Researcher: The target is the ribosomal processing cysteine protease Prp from Clostridia: MITVNIVRDKSGFIWQYIVDGHAGYDEAGKDIICAAVTAVAYTGINALMELAGIKSYGLENGYMICSVPTDISPELKEKVSIILETVAVGFKQLELSYGDYVTVLDEEV

The starting minibinder is: SEFEKLSKLLMKFAKRTFEMAEDHLKADLKAAVEKGVEEGEDEDEAEAKAEKKIAAFEKFAQAYMKAARRVLNRVLKEAANQ

Modeller: All structures and outcomes here are computed predictions, not measurements, and real binding may differ.

Researcher: The first trial gives the binder isoleucine in place of Leu9, and tyrosine in place of both Ala67 and Leu72. What happens?

Modeller: It underperforms the start in silico. Leu9, on helix 1, rests against the target's Leu51, while Ala67 and Leu72, on helix 2, only graze the target. The variant cannot be placed reliably, so no single edit can be blamed.

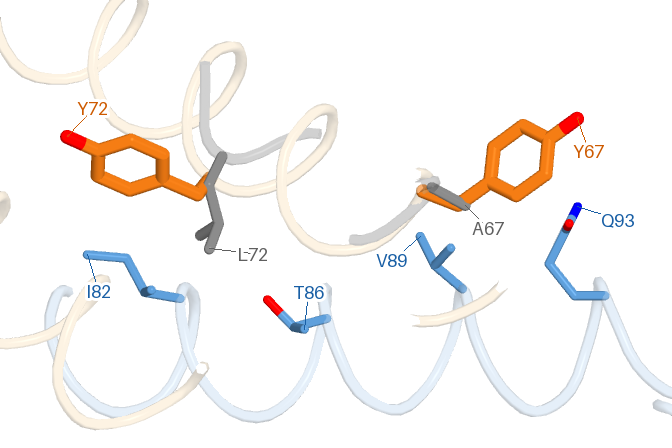
Tyrosines in place of Ala67 and Leu72 near target Ile82, Thr86, Val89 and Gln93, with old side chains gray, new ones orange and target residues blue. These views use one predicted model apiece and draw its polar contacts as dashes; the discussion ignores those that don't recur across predictions.

Researcher: And tyrosine in place of Leu72 alone?

Modeller: Predicted binding is again reduced. Leu72 brushes the target's Ile82 and Thr86, and with tyrosine the binder's position becomes uncertain. Perhaps the larger ring lacks room.

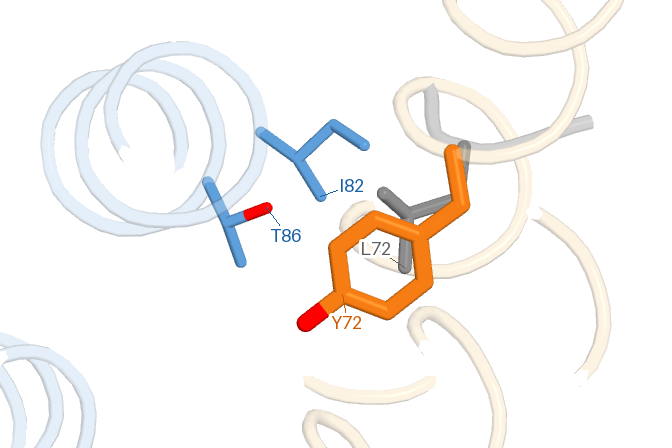
Tyrosine in place of Leu72, beside target Ile82 and Thr86.

Researcher: What about tryptophan in place of Phe3, proline in place of Phe13 and aspartate in place of Leu29?

Modeller: This variant is predicted to bind worse, with no dependable placement. The original residues line helix 1, meeting the target's Ile82, Ala47 and Lys30 respectively. Proline could disrupt that helix, but its effect is not isolated.

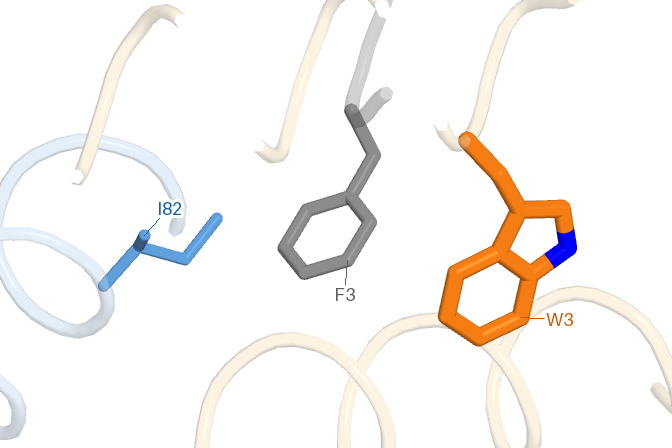
Tryptophan in place of Phe3 near target Ile82, with the variant laid onto the earlier pose.

Researcher: Threonine in place of Tyr64?

Modeller: The modelled interface deteriorates. From helix 2, Tyr64 hydrogen-bonds to the backbone of the target's Thr86 and lies over its Gly90, where the absent side chain leaves space for a ring. Threonine is probably too short for either role, and no clear binding arrangement emerges.

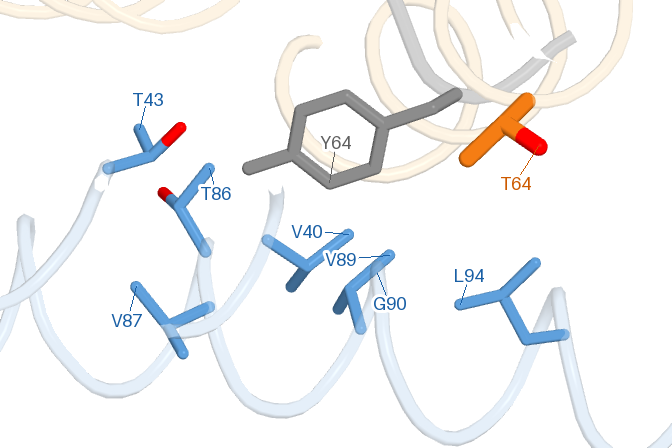
Threonine in place of Tyr64, with target residues including Thr86 and Gly90.

Researcher: How does arginine in place of Leu10 fare?

Modeller: It underperforms in silico. Leu10, on helix 1, nestles among the target's Leu51, Ile82, Ile83 and Thr86. Burying a charge in this largely hydrophobic patch is likely costly, which may be why the variant has no reliable position.

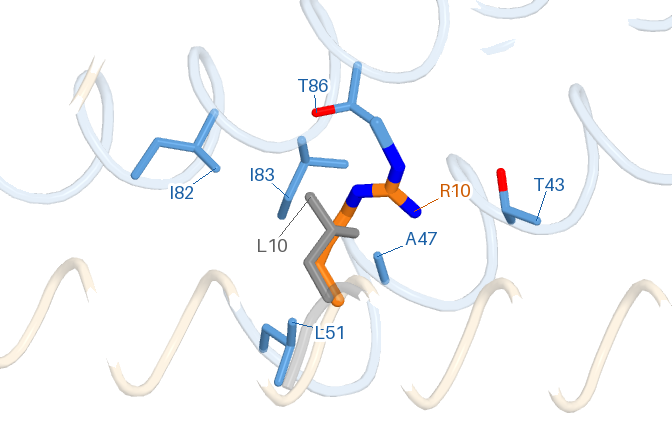
Arginine in place of Leu10, among target Leu51, Ile82, Ile83 and Thr86.

Researcher: And valine in place of Phe13?

Modeller: It outperforms the start in silico and becomes the running best. Valine keeps the contacts with the target's Asn46 and Ala47 but leaves Glu50, which now forms a salt bridge with the binder's Arg16. Binder Thr17 gains a hydrogen bond to Asn46 and binder Val71 reaches target Thr86, although binder Leu10 loses target Ile82. Removing the ring may let neighbouring polar groups pair up.

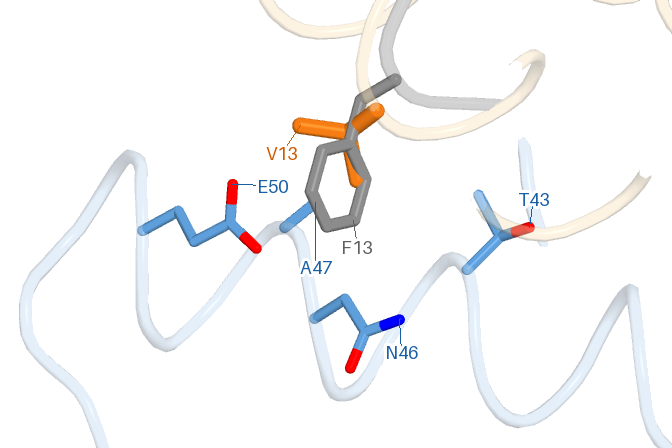
Valine in place of Phe13, beside target Thr43, Asn46, Ala47 and Glu50.

Researcher: With Val13 carried forward, what does methionine in place of Ala67 do?

Modeller: Predicted binding is reduced. Methionine presses on the target's Val89, which alanine only grazes, but binder Phe18 loses target Val40, and binder Val71 and Leu72 lose target Thr86. The extra bulk may wedge the surfaces apart.

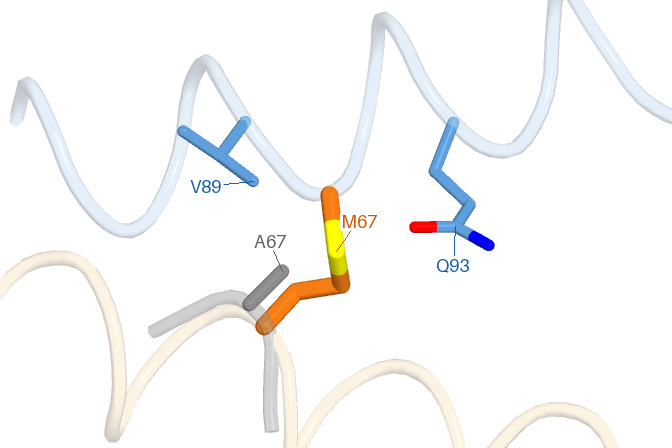
Methionine in place of Ala67, near target Val89 and Gln93.

Researcher: What about phenylalanine in place of Leu25, tryptophan in place of Phe57 and leucine in place of Tyr64?

Modeller: The design is predicted to bind far worse. In the running best, Leu25 meets target Ile32 and Ala35, Phe57 covers target Ala35 and Ala36, and Tyr64 bonds to target Thr86. Crowding and the missing hydroxyl are both plausible causes, but there is no trustworthy complex to distinguish them.

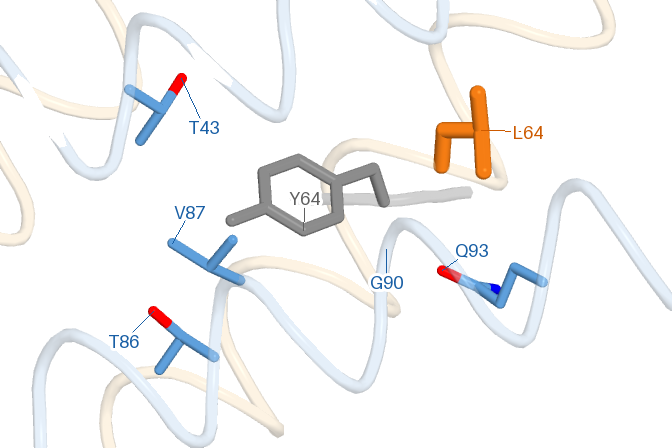
Leucine in place of Tyr64 near target Thr86 and Gly90, with the variant laid onto the earlier pose.

Researcher: Aspartate in place of both His24 and Gly36, with glutamate in place of Ala48?

Modeller: Predicted binding is greatly improved, and all three edits join the running best. Asp36, on helix 1, forms a salt bridge with Lys30 in a target loop, where glycine has no lasting contact. Binder positions 24 and 48 have no steady partner before or after. The new charge pair is a likely contributor, though the edits are not separated.

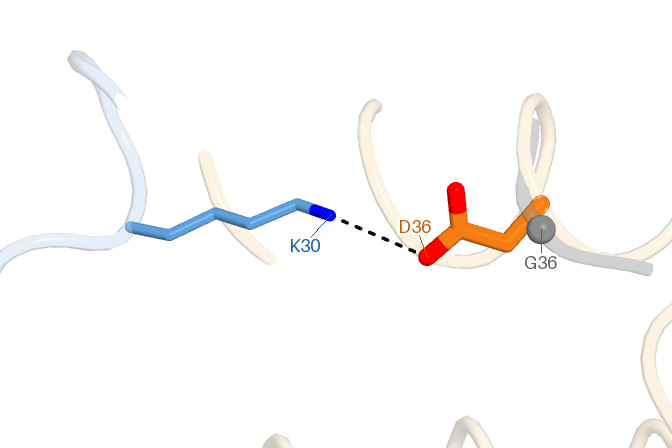
Aspartate in place of Gly36, beside target Lys30.

Researcher: What follows from glutamine in place of Thr17, phenylalanine in place of Lys53 and isoleucine in place of Ala67?

Modeller: The modelled interface deteriorates sharply, and the binder sits differently. Position 17 trades the target's Tyr42, Thr43 and Asn46 for Thr86, and position 53 loses its salt bridge to target Asp26. Ile67 lands on target Asn46, Ala47, Glu50 and Leu51, a patch otherwise held by helix 1. Which edit drives the rearrangement is unclear.

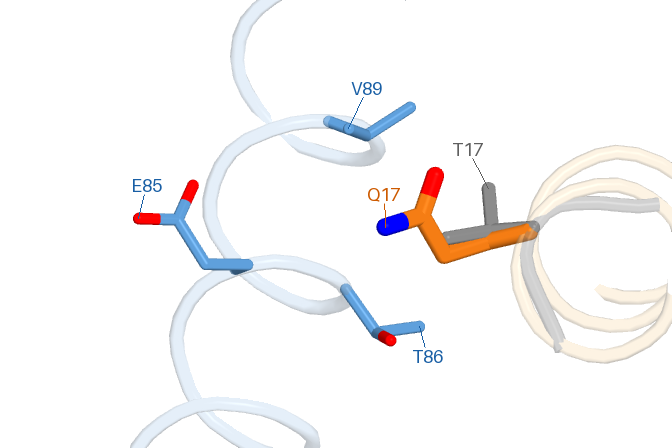
Glutamine in place of Thr17 near target Glu85, Thr86 and Val89, with the old binder laid onto the new pose.

Researcher: Leucine in place of Val71?

Modeller: This is predicted to bind better and is carried forward. On helix 2, valine touches the target's Val89, whereas leucine lies against its Glu85 and Thr86. Binder Val13 gains target Leu51, while binder Leu72 loses Thr86. Leucine's longer reach may suit this stretch of target helix.

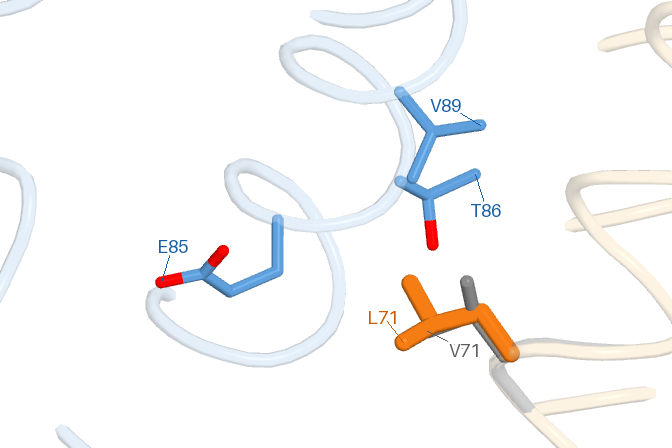
Leucine in place of Val71, beside target Glu85, Thr86 and Val89.

Researcher: How about valine in place of Leu10, tyrosine in place of Arg16 and histidine in place of Thr17?

Modeller: It underperforms the running best in silico. Val10 keeps target Thr86 but loses Leu51 and Ile83, and Tyr16 gives up the salt bridge to target Glu50. His17 loses target Thr43 yet still hydrogen-bonds to Asn46. Thinner packing and the missing charge pair could both matter.

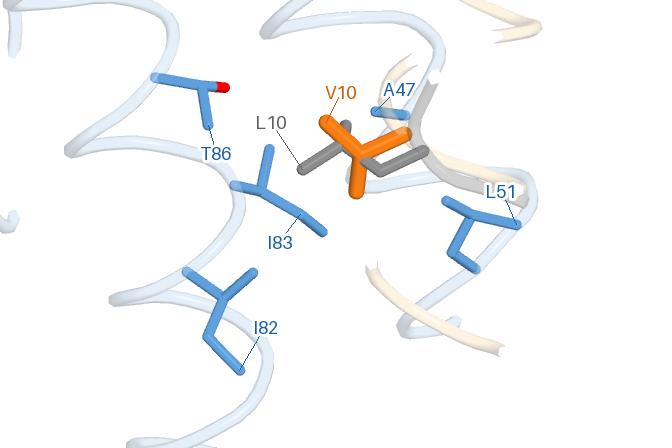
Valine in place of Leu10, with target residues including Leu51, Ile83 and Thr86.

Researcher: And tyrosine in place of Asp36?

Modeller: Predicted binding is reduced. The salt bridge to target Lys30 disappears, and tyrosine finds no stable partner. Contacts gained by the binder's Thr17 and Leu72 apparently do not compensate, so this single edit supports the value of a negative charge here.

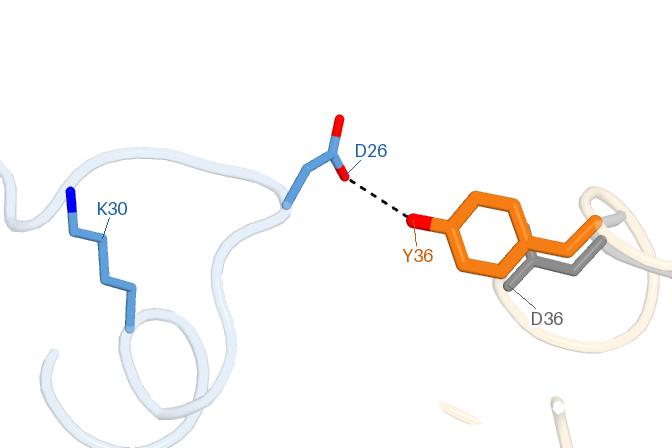
Tyrosine in place of Asp36, near target Asp26 and Lys30.

Researcher: What about alanine in place of Lys53, lysine in place of Arg70 and arginine in place of Leu71?

Modeller: Predicted binding is essentially unchanged, and the running best stays. Ala53 loses the salt bridge to target Asp26 and only skims Ile32, while Arg71 forms a new bridge to target Glu85. Position 70 has no steady contact either way. The loss and gain may cancel.

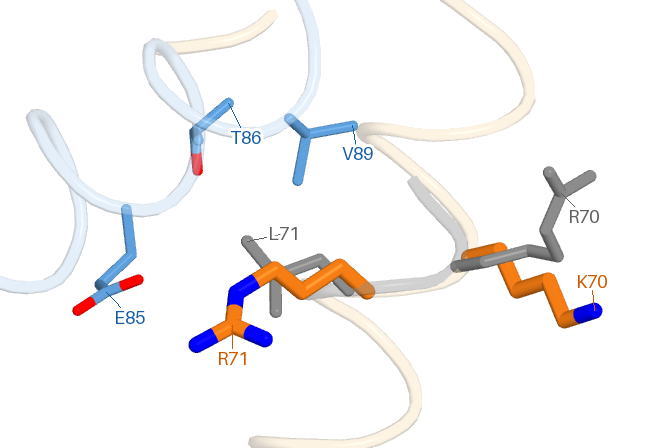
Arginine in place of Leu71 and lysine in place of Arg70, near target Glu85, Thr86 and Val89.

Researcher: Leucine in place of Phe18?

Modeller: It is predicted to bind much worse. Phe18, on helix 1, covers the target's Ala39 and Val40, whereas leucine scarcely reaches Ala39. The backbone hydrogen bond from binder Ala63 to target Gln93 also goes. Although binder Ala21 and Tyr64 pick up contacts with Ala39 and Val40, those small residues seem to need the larger ring.

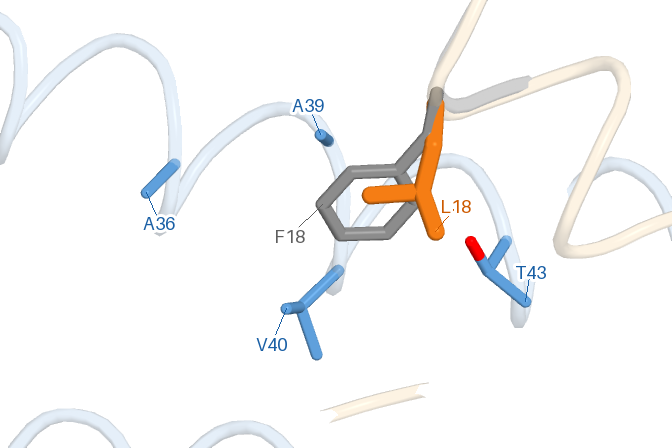
Leucine in place of Phe18, beside target Ala36, Ala39, Val40 and Thr43.

Researcher: Serine in place of Thr17, with leucine in place of both Ala21 and Phe60?

Modeller: The modelled interface deteriorates greatly. Ser17 preserves threonine's contacts, and Leu21 meets target Thr38 and Ala39. Leu60 keeps target Ala36 but exchanges Val40, Gln93 and Leu94 for Ile32 and Tyr98, while binder Leu10 and Val13 lose target Leu51. Losing the ring or adding bulk at position 21 may shift the fit.

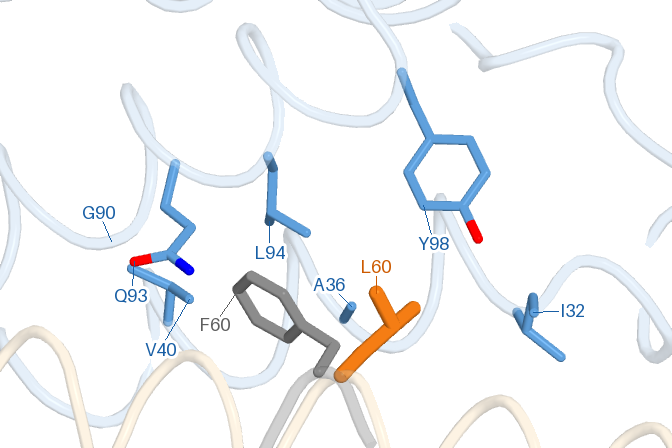
Leucine in place of Phe60, among target Ile32, Ala36, Val40, Gln93, Leu94 and Tyr98.

Researcher: And serine in place of Phe57?

Modeller: It underperforms by a wide margin in silico. Phe57, on helix 2, covers the target's Ala35 and Ala36. Small, polar serine probably leaves that hydrophobic surface bare, and the binder's placement becomes uncertain.

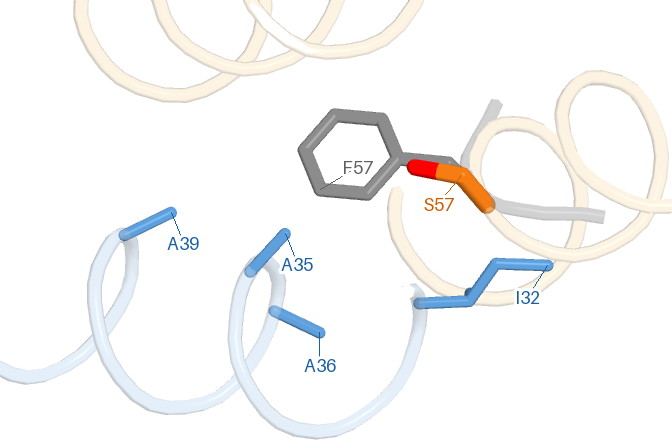
Serine in place of Phe57, near target Ile32, Ala35, Ala36 and Ala39.

Researcher: Which design is best overall?

Modeller: The one carrying Val13, Asp24, Asp36, Glu48 and Leu71. It is predicted to bind far better than the start, with a confidently modelled interface: SEFEKLSKLLMKVAKRTFEMAEDDLKADLKAAVEKDVEEGEDEDEAEEKAEKKIAAFEKFAQAYMKAARRLLNRVLKEAANQ

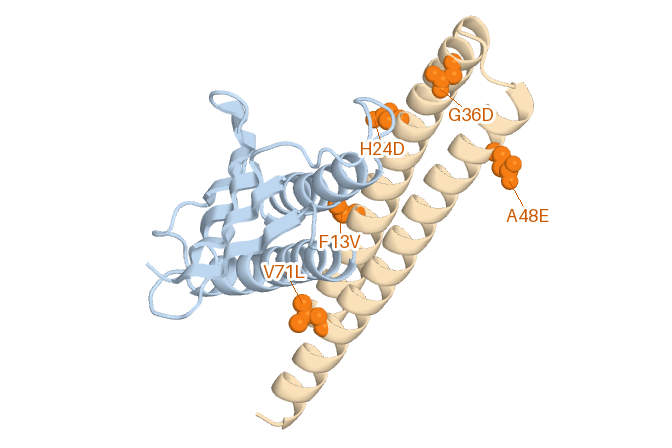
The final complex, with the target pale blue, the binder pale orange and side chains that differ from the start as orange spheres.

Researcher: What does this target want from a binder?

Modeller: The predictions favor aromatic rings over the target's small residues: binder Phe18 on Ala39 and Val40, Phe57 on Ala35 and Ala36, and Tyr64 on Gly90, bonding to the Thr86 backbone. Binder Phe60 probably belongs with them, though it is never edited alone. Leucine suits binder positions 10 and 71, and compact valine suits 13.

Around that core, they favor complementary polar groups: binder Asp36 with target Lys30 and, less directly, binder Arg16 with target Glu50 and binder Thr17 with target Asn46. They disfavor shrinking the rings at binder positions 18, 57 and 64, burying a charge at 10, and adding bulk at 67 or 72.